User: The target is the transcriptional regulator MraZ from Alphaproteobacteria.

Target sequence: MPLFTSTYTNRVDKKGRVSVPASFRATLPEGDQTITVLRSLNGAAIEGFDAGYLQDISEKVDNFDLLTSALPKQNPAMKILRKSAPLNIDSDGRVVLPQDYMAHAGITDRAVFVGLGRTFQIWSPEEHDRAMGEEEED

Starting minibinder: SELFANVELSPKAMETIKEILFLMFQAAEGPDAPEIQRNVQALYKAIKGKKLTRKEVYEKGLKAGFSEKQLKIILEQAIKHD

The two are predicted to dock like this:
Amino acid sequence: MPLFTSTYTNRVDKKGRVSVPASFRATLPEGDQTITVLRSLNGAAIEGFDAGYLQDISEKVDNFDLLTSALPKQNPAMKILRKSAPLNIDSDGRVVLPQDYMAHAGITDRAVFVGLGRTFQIWSPEEHDRAMGEEEED
Amino acid sequence: SELFANVELSPKAMETIKEILFLMFQAAEGPDAPEIQRNVQALYKAIKGKKLTRKEVYEKGLKAGFSEKQLKIILEQAIKHD
């Protein structure tokens, strides 16, 4: 089971290519050098996780369709996967962030990777600093 | 102990709650999806990074717009997988 920890800042090139932190790559299942990304539920960030994460958490929830009529009656993992982007980590340890994800997060030339346990987030430095300032004020 | 008792939730139970909220947010669709997503965001923000009891999560859930039925399901799953 992957465990993403610590905070790292890496440069993003013109093509959207960015190094995934070595510790994040090291915790991925052997032979599975893919991360899956989605827009964050809370803020201008990208959520990142391993390929098995959605299936793992979906298996914990009985009666998911009873939570609201707005949710699918099927396994939610399949529905969410359609909205997601699988990103392959290349031999240099980098992924290419899709441009629409970069635009959502306000990412241009630097990205902040924040480990959160089973998942991580990718932020622009500016949005990360703003989010950290709001947490300190609360 | 009752599902809504003033009993502290373990870190694992709190993680399960956040996982359920993540699923609800990402899977929501149709005309009611914006309301569900707003309610999920409110509850997630209220519980993120905190040590809370079952009662406190329940109360925060009601304030965020969740129904008692929804909170019963969420708390039952969190406790079941603890």

All structures and binding effects here are computed, not measured.

In the first round, what do the binder substitutions Q26D and E29K do?

Expert: Predicted affinity decreases sharply. Binder Q26 lies against target L38 and I80 and hydrogen-bonds to the R39 backbone, while loop residue E29 forms a salt bridge with target K79. The variant has no reliable modelled pose. Burying an aspartate or facing K79 with another lysine could each be costly.

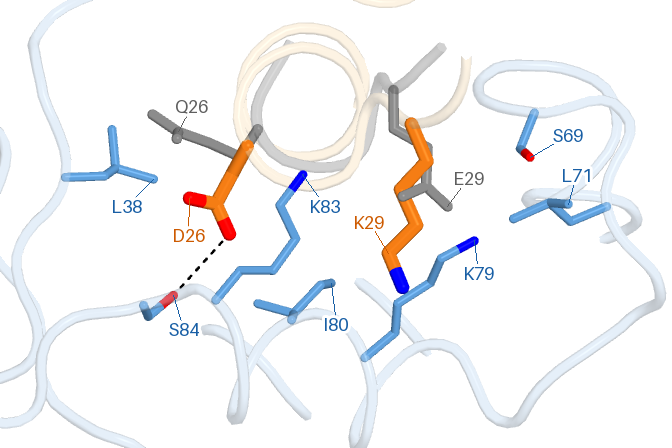
Q26D and E29K near target L38, K79 and I80, with old side chains gray, new ones orange and target residues blue. Here and below, any dashes link polar atoms that lie close in one sampled model; the text counts only contacts that most of the models share.

User: What about F22L?

Expert: It is predicted to be strongly deleterious. In binder helix 1, F22 touches target L41, E47, F49, Y53, L54 and I57. The variant cannot be placed with confidence, but leucine probably fills this largely hydrophobic site less well than a ring.

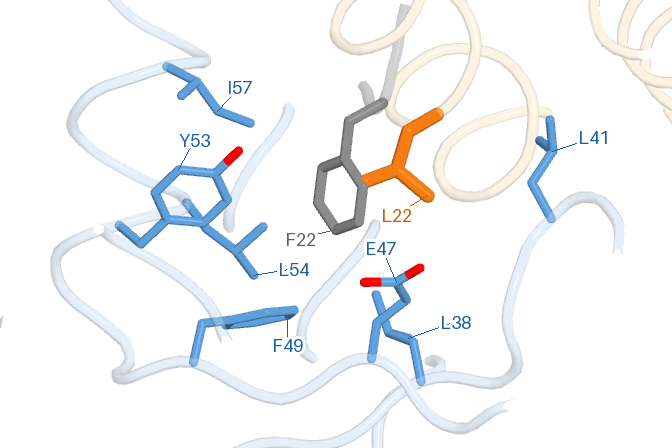
F22L near target F49, Y53 and I57.

User: And M24D, F25M and D32E?

Expert: The calculation strongly disfavors them. Binder M24 rests on target F64, L67 and L71, binder F25 meets target L41, and D32 only grazes the target. No dependable pose emerges. Aspartate in a hydrophobic patch is a likely culprit, though this round cannot separate the three.

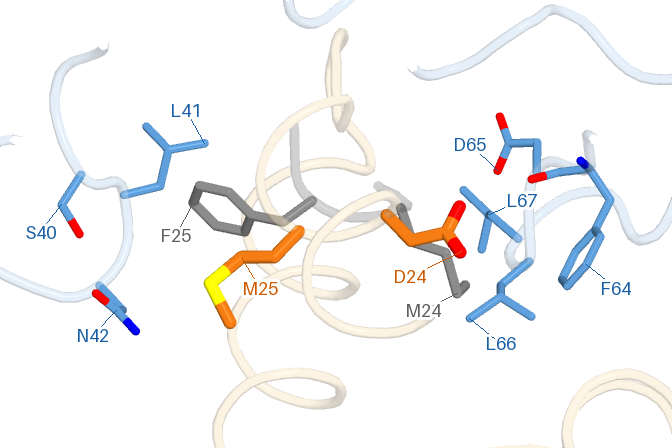
M24D and F25M near target L41, F64 and L67.

User: How does F22L fare with A28L?

Expert: The pair is predicted to bind far more weakly. Binder A28, in a loop, hydrogen-bonds through its backbone to target K83, and the new contacts are uncertain. F22L alone already causes a large predicted loss, which A28L does not rescue.

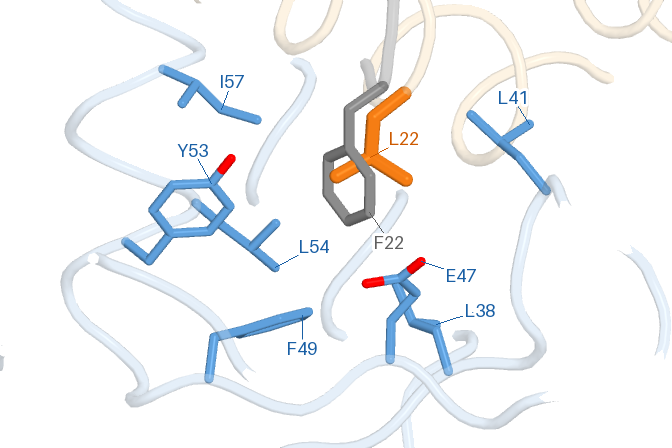
F22L beside target L41, Y53 and L54.

User: What does I74R do?

Expert: Predicted affinity decreases steeply. I74, in binder helix 4, sits against target L67. There is no trustworthy model of the variant, but a long, charged arginine is presumably a poor partner for that leucine.

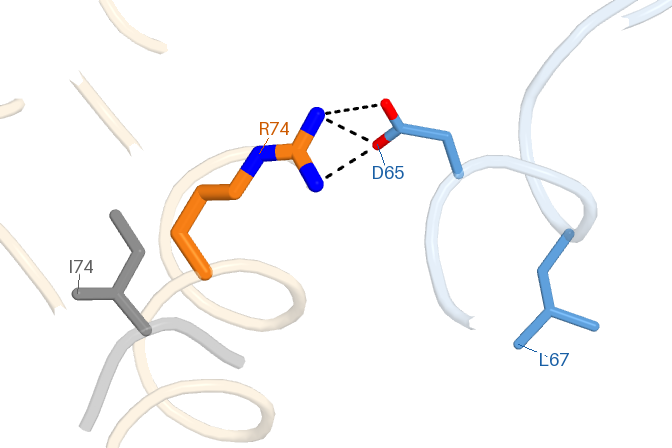
I74R near target D65 and L67.

User: How about Q41M with I73A?

Expert: They are predicted to be deleterious. Q41, in binder helix 2, hydrogen-bonds to the backbone of target L41; methionine loses that bond and touches target N42. Binder I73 covers target L66 and L67, whereas alanine hardly reaches L67. Either loss could matter.

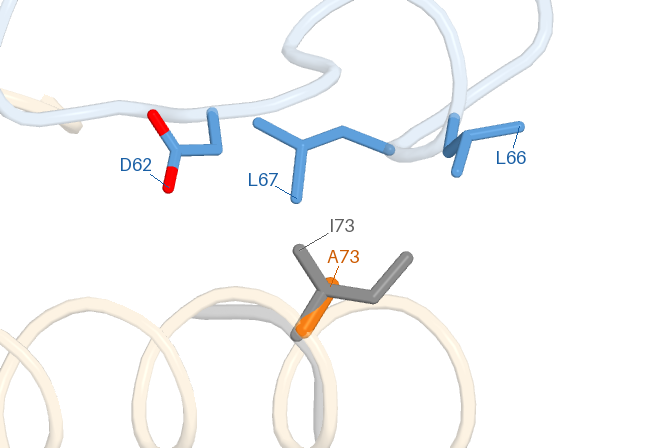
I73A near target L66 and L67.

User: And L23E?

Expert: This design is predicted to bind much more weakly. L23, in binder helix 1, nestles against target I57 and F64. The variant's pose is unresolved, but burying a carboxylate among nonpolar side chains is probably expensive.

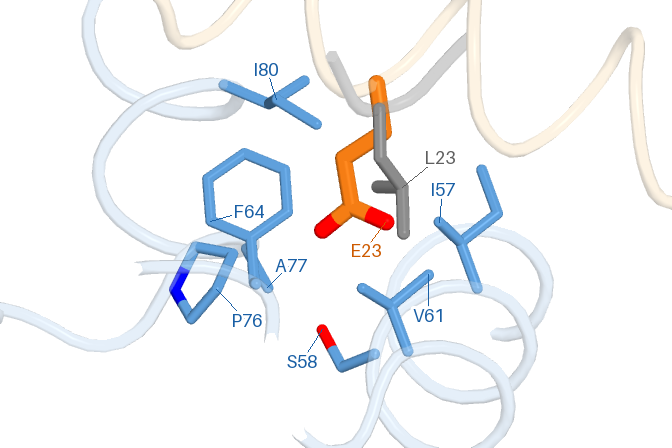
L23E near target I57, V61 and F64.

User: What happens with F25M alone?

Expert: Predicted affinity increases, and this becomes the baseline. Methionine keeps phenylalanine's contact with target L41. Binder M24, Q26 and A27 gain contacts with target T68, L41 and P76 respectively, although F22 loses some packing and Q26 its bond to target R39. A flexible side chain may let the helix settle differently. The third round's loss now points toward M24D or D32E.

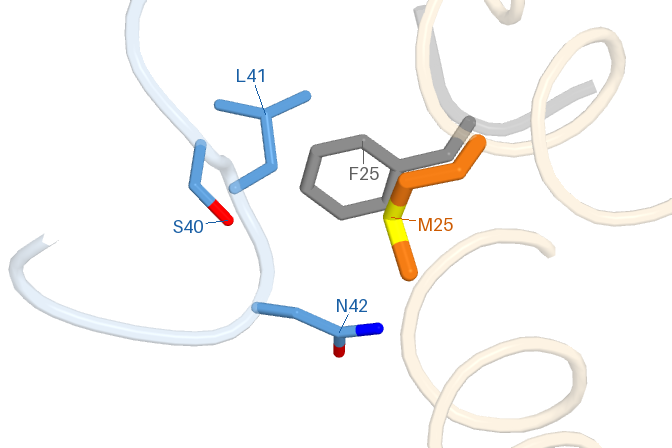
F25M near target S40, L41 and N42.

User: What about Q26N, Q41R and I73T?

Expert: Together they are predicted to be neutral, so the baseline stays. Binder N26 keeps contact with target L38, I80 and K83 but loses L41. Where binder Q41 simply touches target N42, arginine hydrogen-bonds to it and to the L41 backbone. Binder T73 retains target L67 but loses L66. Gains and losses may cancel.

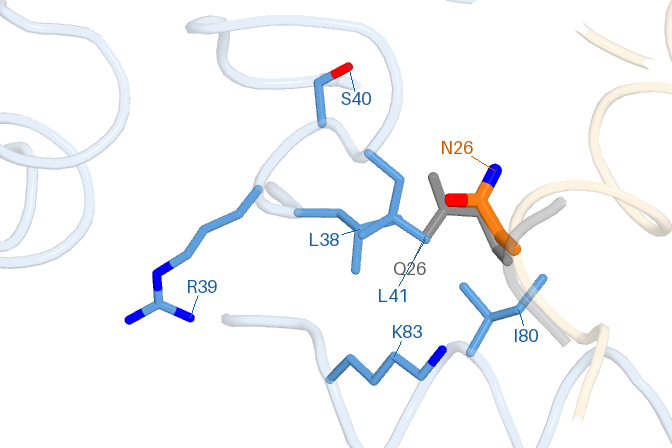
Q26N near target L38, I80 and K83.

User: And E29D?

Expert: Predicted affinity is essentially unchanged, and the substitution is not kept. In the baseline, binder E29 touches target K79 and forms a salt bridge with R82. Aspartate pairs with K79 instead, apparently an even trade.

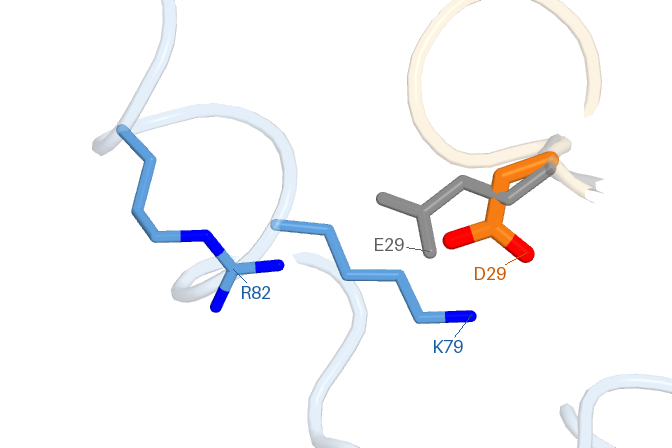
E29D near target K79 and R82.

User: How do L23I and D32Y fare?

Expert: They are disfavored by the calculation. Binder position 23 exchanges target F64 for V61 and I80, and binder M24 also loses F64. Position 32 only brushes target S69 either way. Isoleucine's branching near the backbone may disturb the packing, but its effect is not isolated.

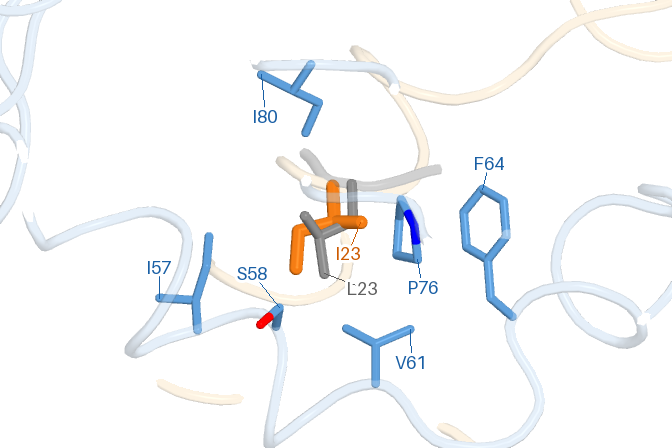
L23I near target V61, F64 and I80.

User: What of L23Y, Q77E and K80R?

Expert: Predicted affinity decreases. Tyrosine adds contacts with target L71, P72 and I80, but binder M24 loses target F64 and T68. In binder helix 4, Q77's contact and K80's salt bridge with target D62 both disappear. Crowding by the ring or losing D62 could explain the result.

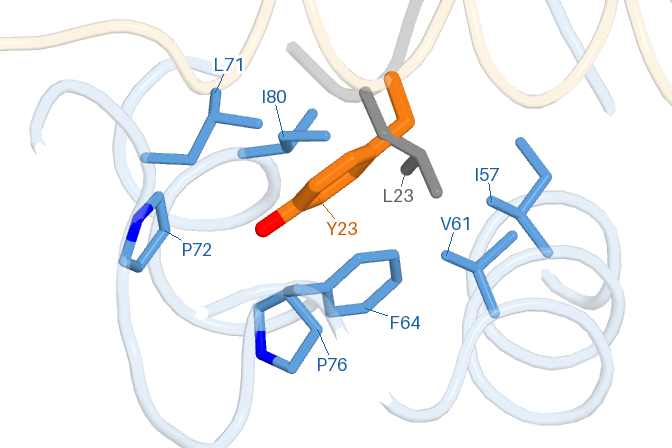
L23Y near target F64, L71 and P72.

User: And L23Y with K80Y?

Expert: This pair is predicted to bind more weakly. Binder Y23 reaches target V61 and I80, but binder positions 23, 24 and 27 all lose target F64. Binder Y80 cannot replace the salt bridge to target D62. Again, either substitution could be responsible.

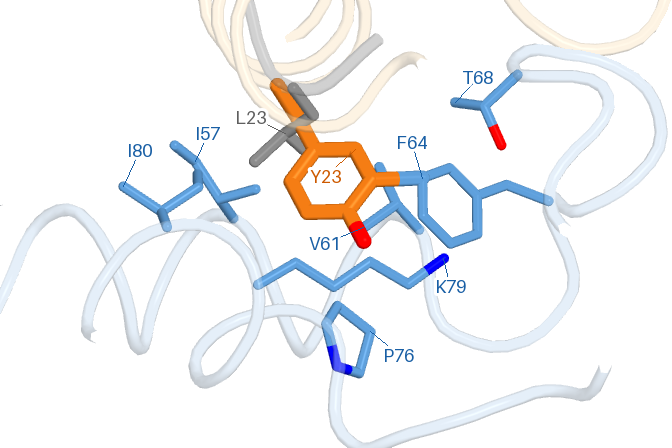
L23Y near target V61, F64 and P76.

User: What do E15D, T16H and F22N do?

Expert: They are predicted to be highly deleterious. Binder E15 and T16 only skim target R118 and K60, while binder F22 lies against target Y53 and I57. No convincing pose results. Given F22L's outcome, replacing the ring with a small polar amide is the likeliest cause.

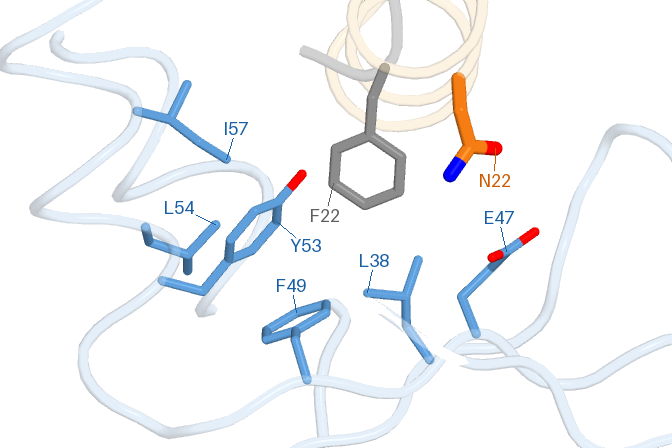
F22N near target F49, Y53 and I57.

User: How about Q26N, Q41R and Y44F?

Expert: The calculation favors them, and all three enter the baseline. As before, binder N26 keeps target L38, I80 and K83, and binder R41 adds hydrogen bonds to target L41 and N42. Binder Y44 has no stable contact and phenylalanine scarcely reaches target N42. This set differs from the ninth round both by including Y44F and by retaining I73, so Y44F cannot take sole credit.

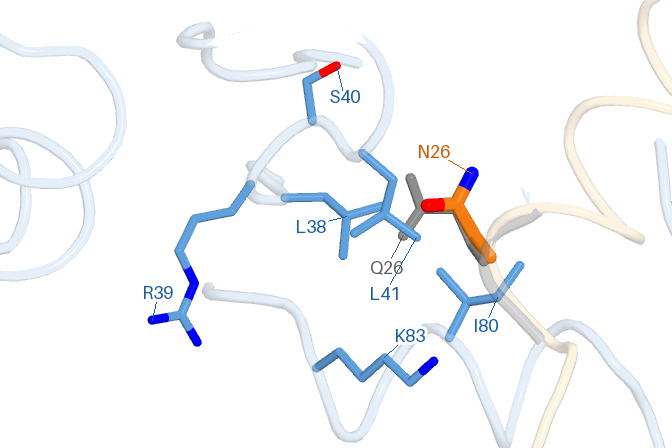
Q26N beside target L38, L41 and I80.

User: And L21I with I73T?

Expert: The pair is predicted to be beneficial and is carried forward. Binder position 21 makes no lasting target contact with either side chain. Threonine keeps target L67 but gives up L66, while binder E29 gains a salt bridge with target K79. These contacts do not clearly explain the gain.

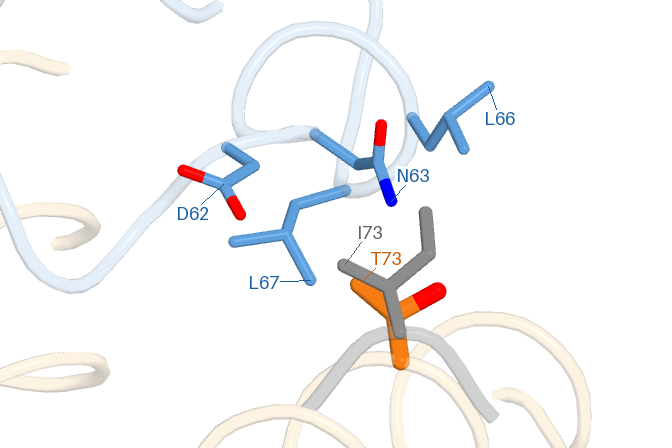
I73T near target L66 and L67.

User: What about E19S and E29H?

Expert: The design is predicted to bind more tightly and becomes the baseline. At binder position 19, serine trades a salt bridge with target K60 for a hydrogen bond and packing with Y53, still touching I57. Histidine gives up salt bridges with target K79 and R82, but hydrogen-bonds to the A70 backbone and lies against L71, P72 and K79. Binder E15 also gains contacts with target L3, G117 and R118. Closer fit may outweigh the lost charge pairs, though neither substitution is tested alone.

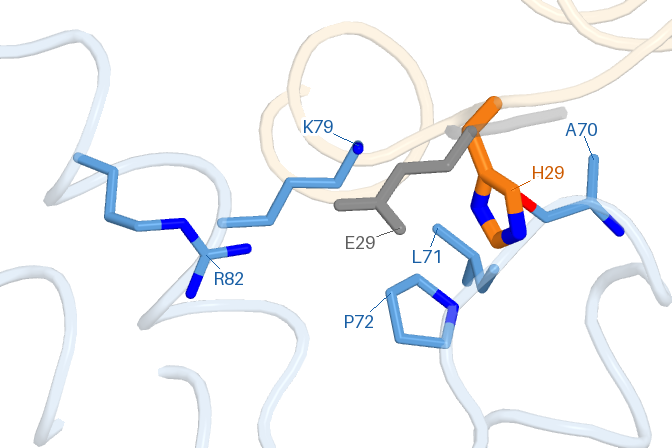
E29H near target A70, L71, P72 and K79.

User: Which design is best overall?

Expert: The one carrying E19S, L21I, F25M, Q26N, E29H, Q41R, Y44F and I73T. It is predicted to bind far more tightly than the start, with a confidently modelled interface.

Final sequence: SELFANVELSPKAMETIKSIIFLMMNAAHGPDAPEIQRNVRALFKAIKGKKLTRKEVYEKGLKAGFSEKQLKTILEQAIKHD

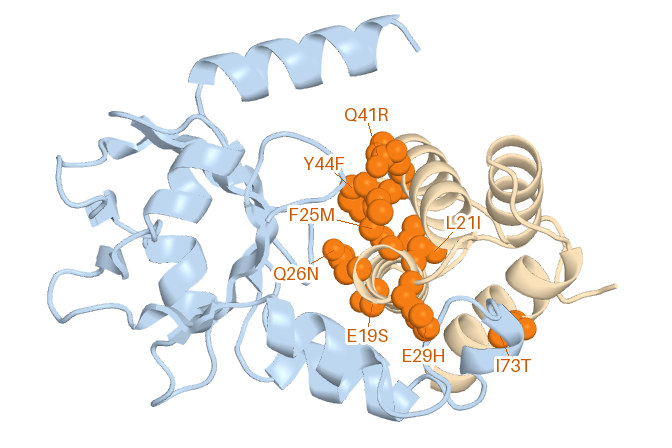
The final complex, with the target pale blue, the binder pale orange and side chains that differ from the start as orange spheres.

User: What does this target want from a binder?

Expert: The predictions favor a hydrophobic core on binder helix 1: aromatic F22 against target F49 and Y53, L23 against target I57 and F64, and M24 joining helix 4's I74 on target L67. Beside target L41, methionine is preferred to phenylalanine at binder position 25.

Around that core they favor hydrogen-bonding side chains, with support only from combined substitutions: binder S19 to target Y53, H29 to the target A70 backbone, and R41 to the target L41 backbone. Binder K80's salt bridge with target D62 also seems worth keeping.

They disfavor losing the ring at binder position 22 and placing charge at 23 or 74, and probably at 24. Designs with isoleucine or tyrosine at 23 also fare worse, so extra contacts alone do not ensure higher predicted affinity.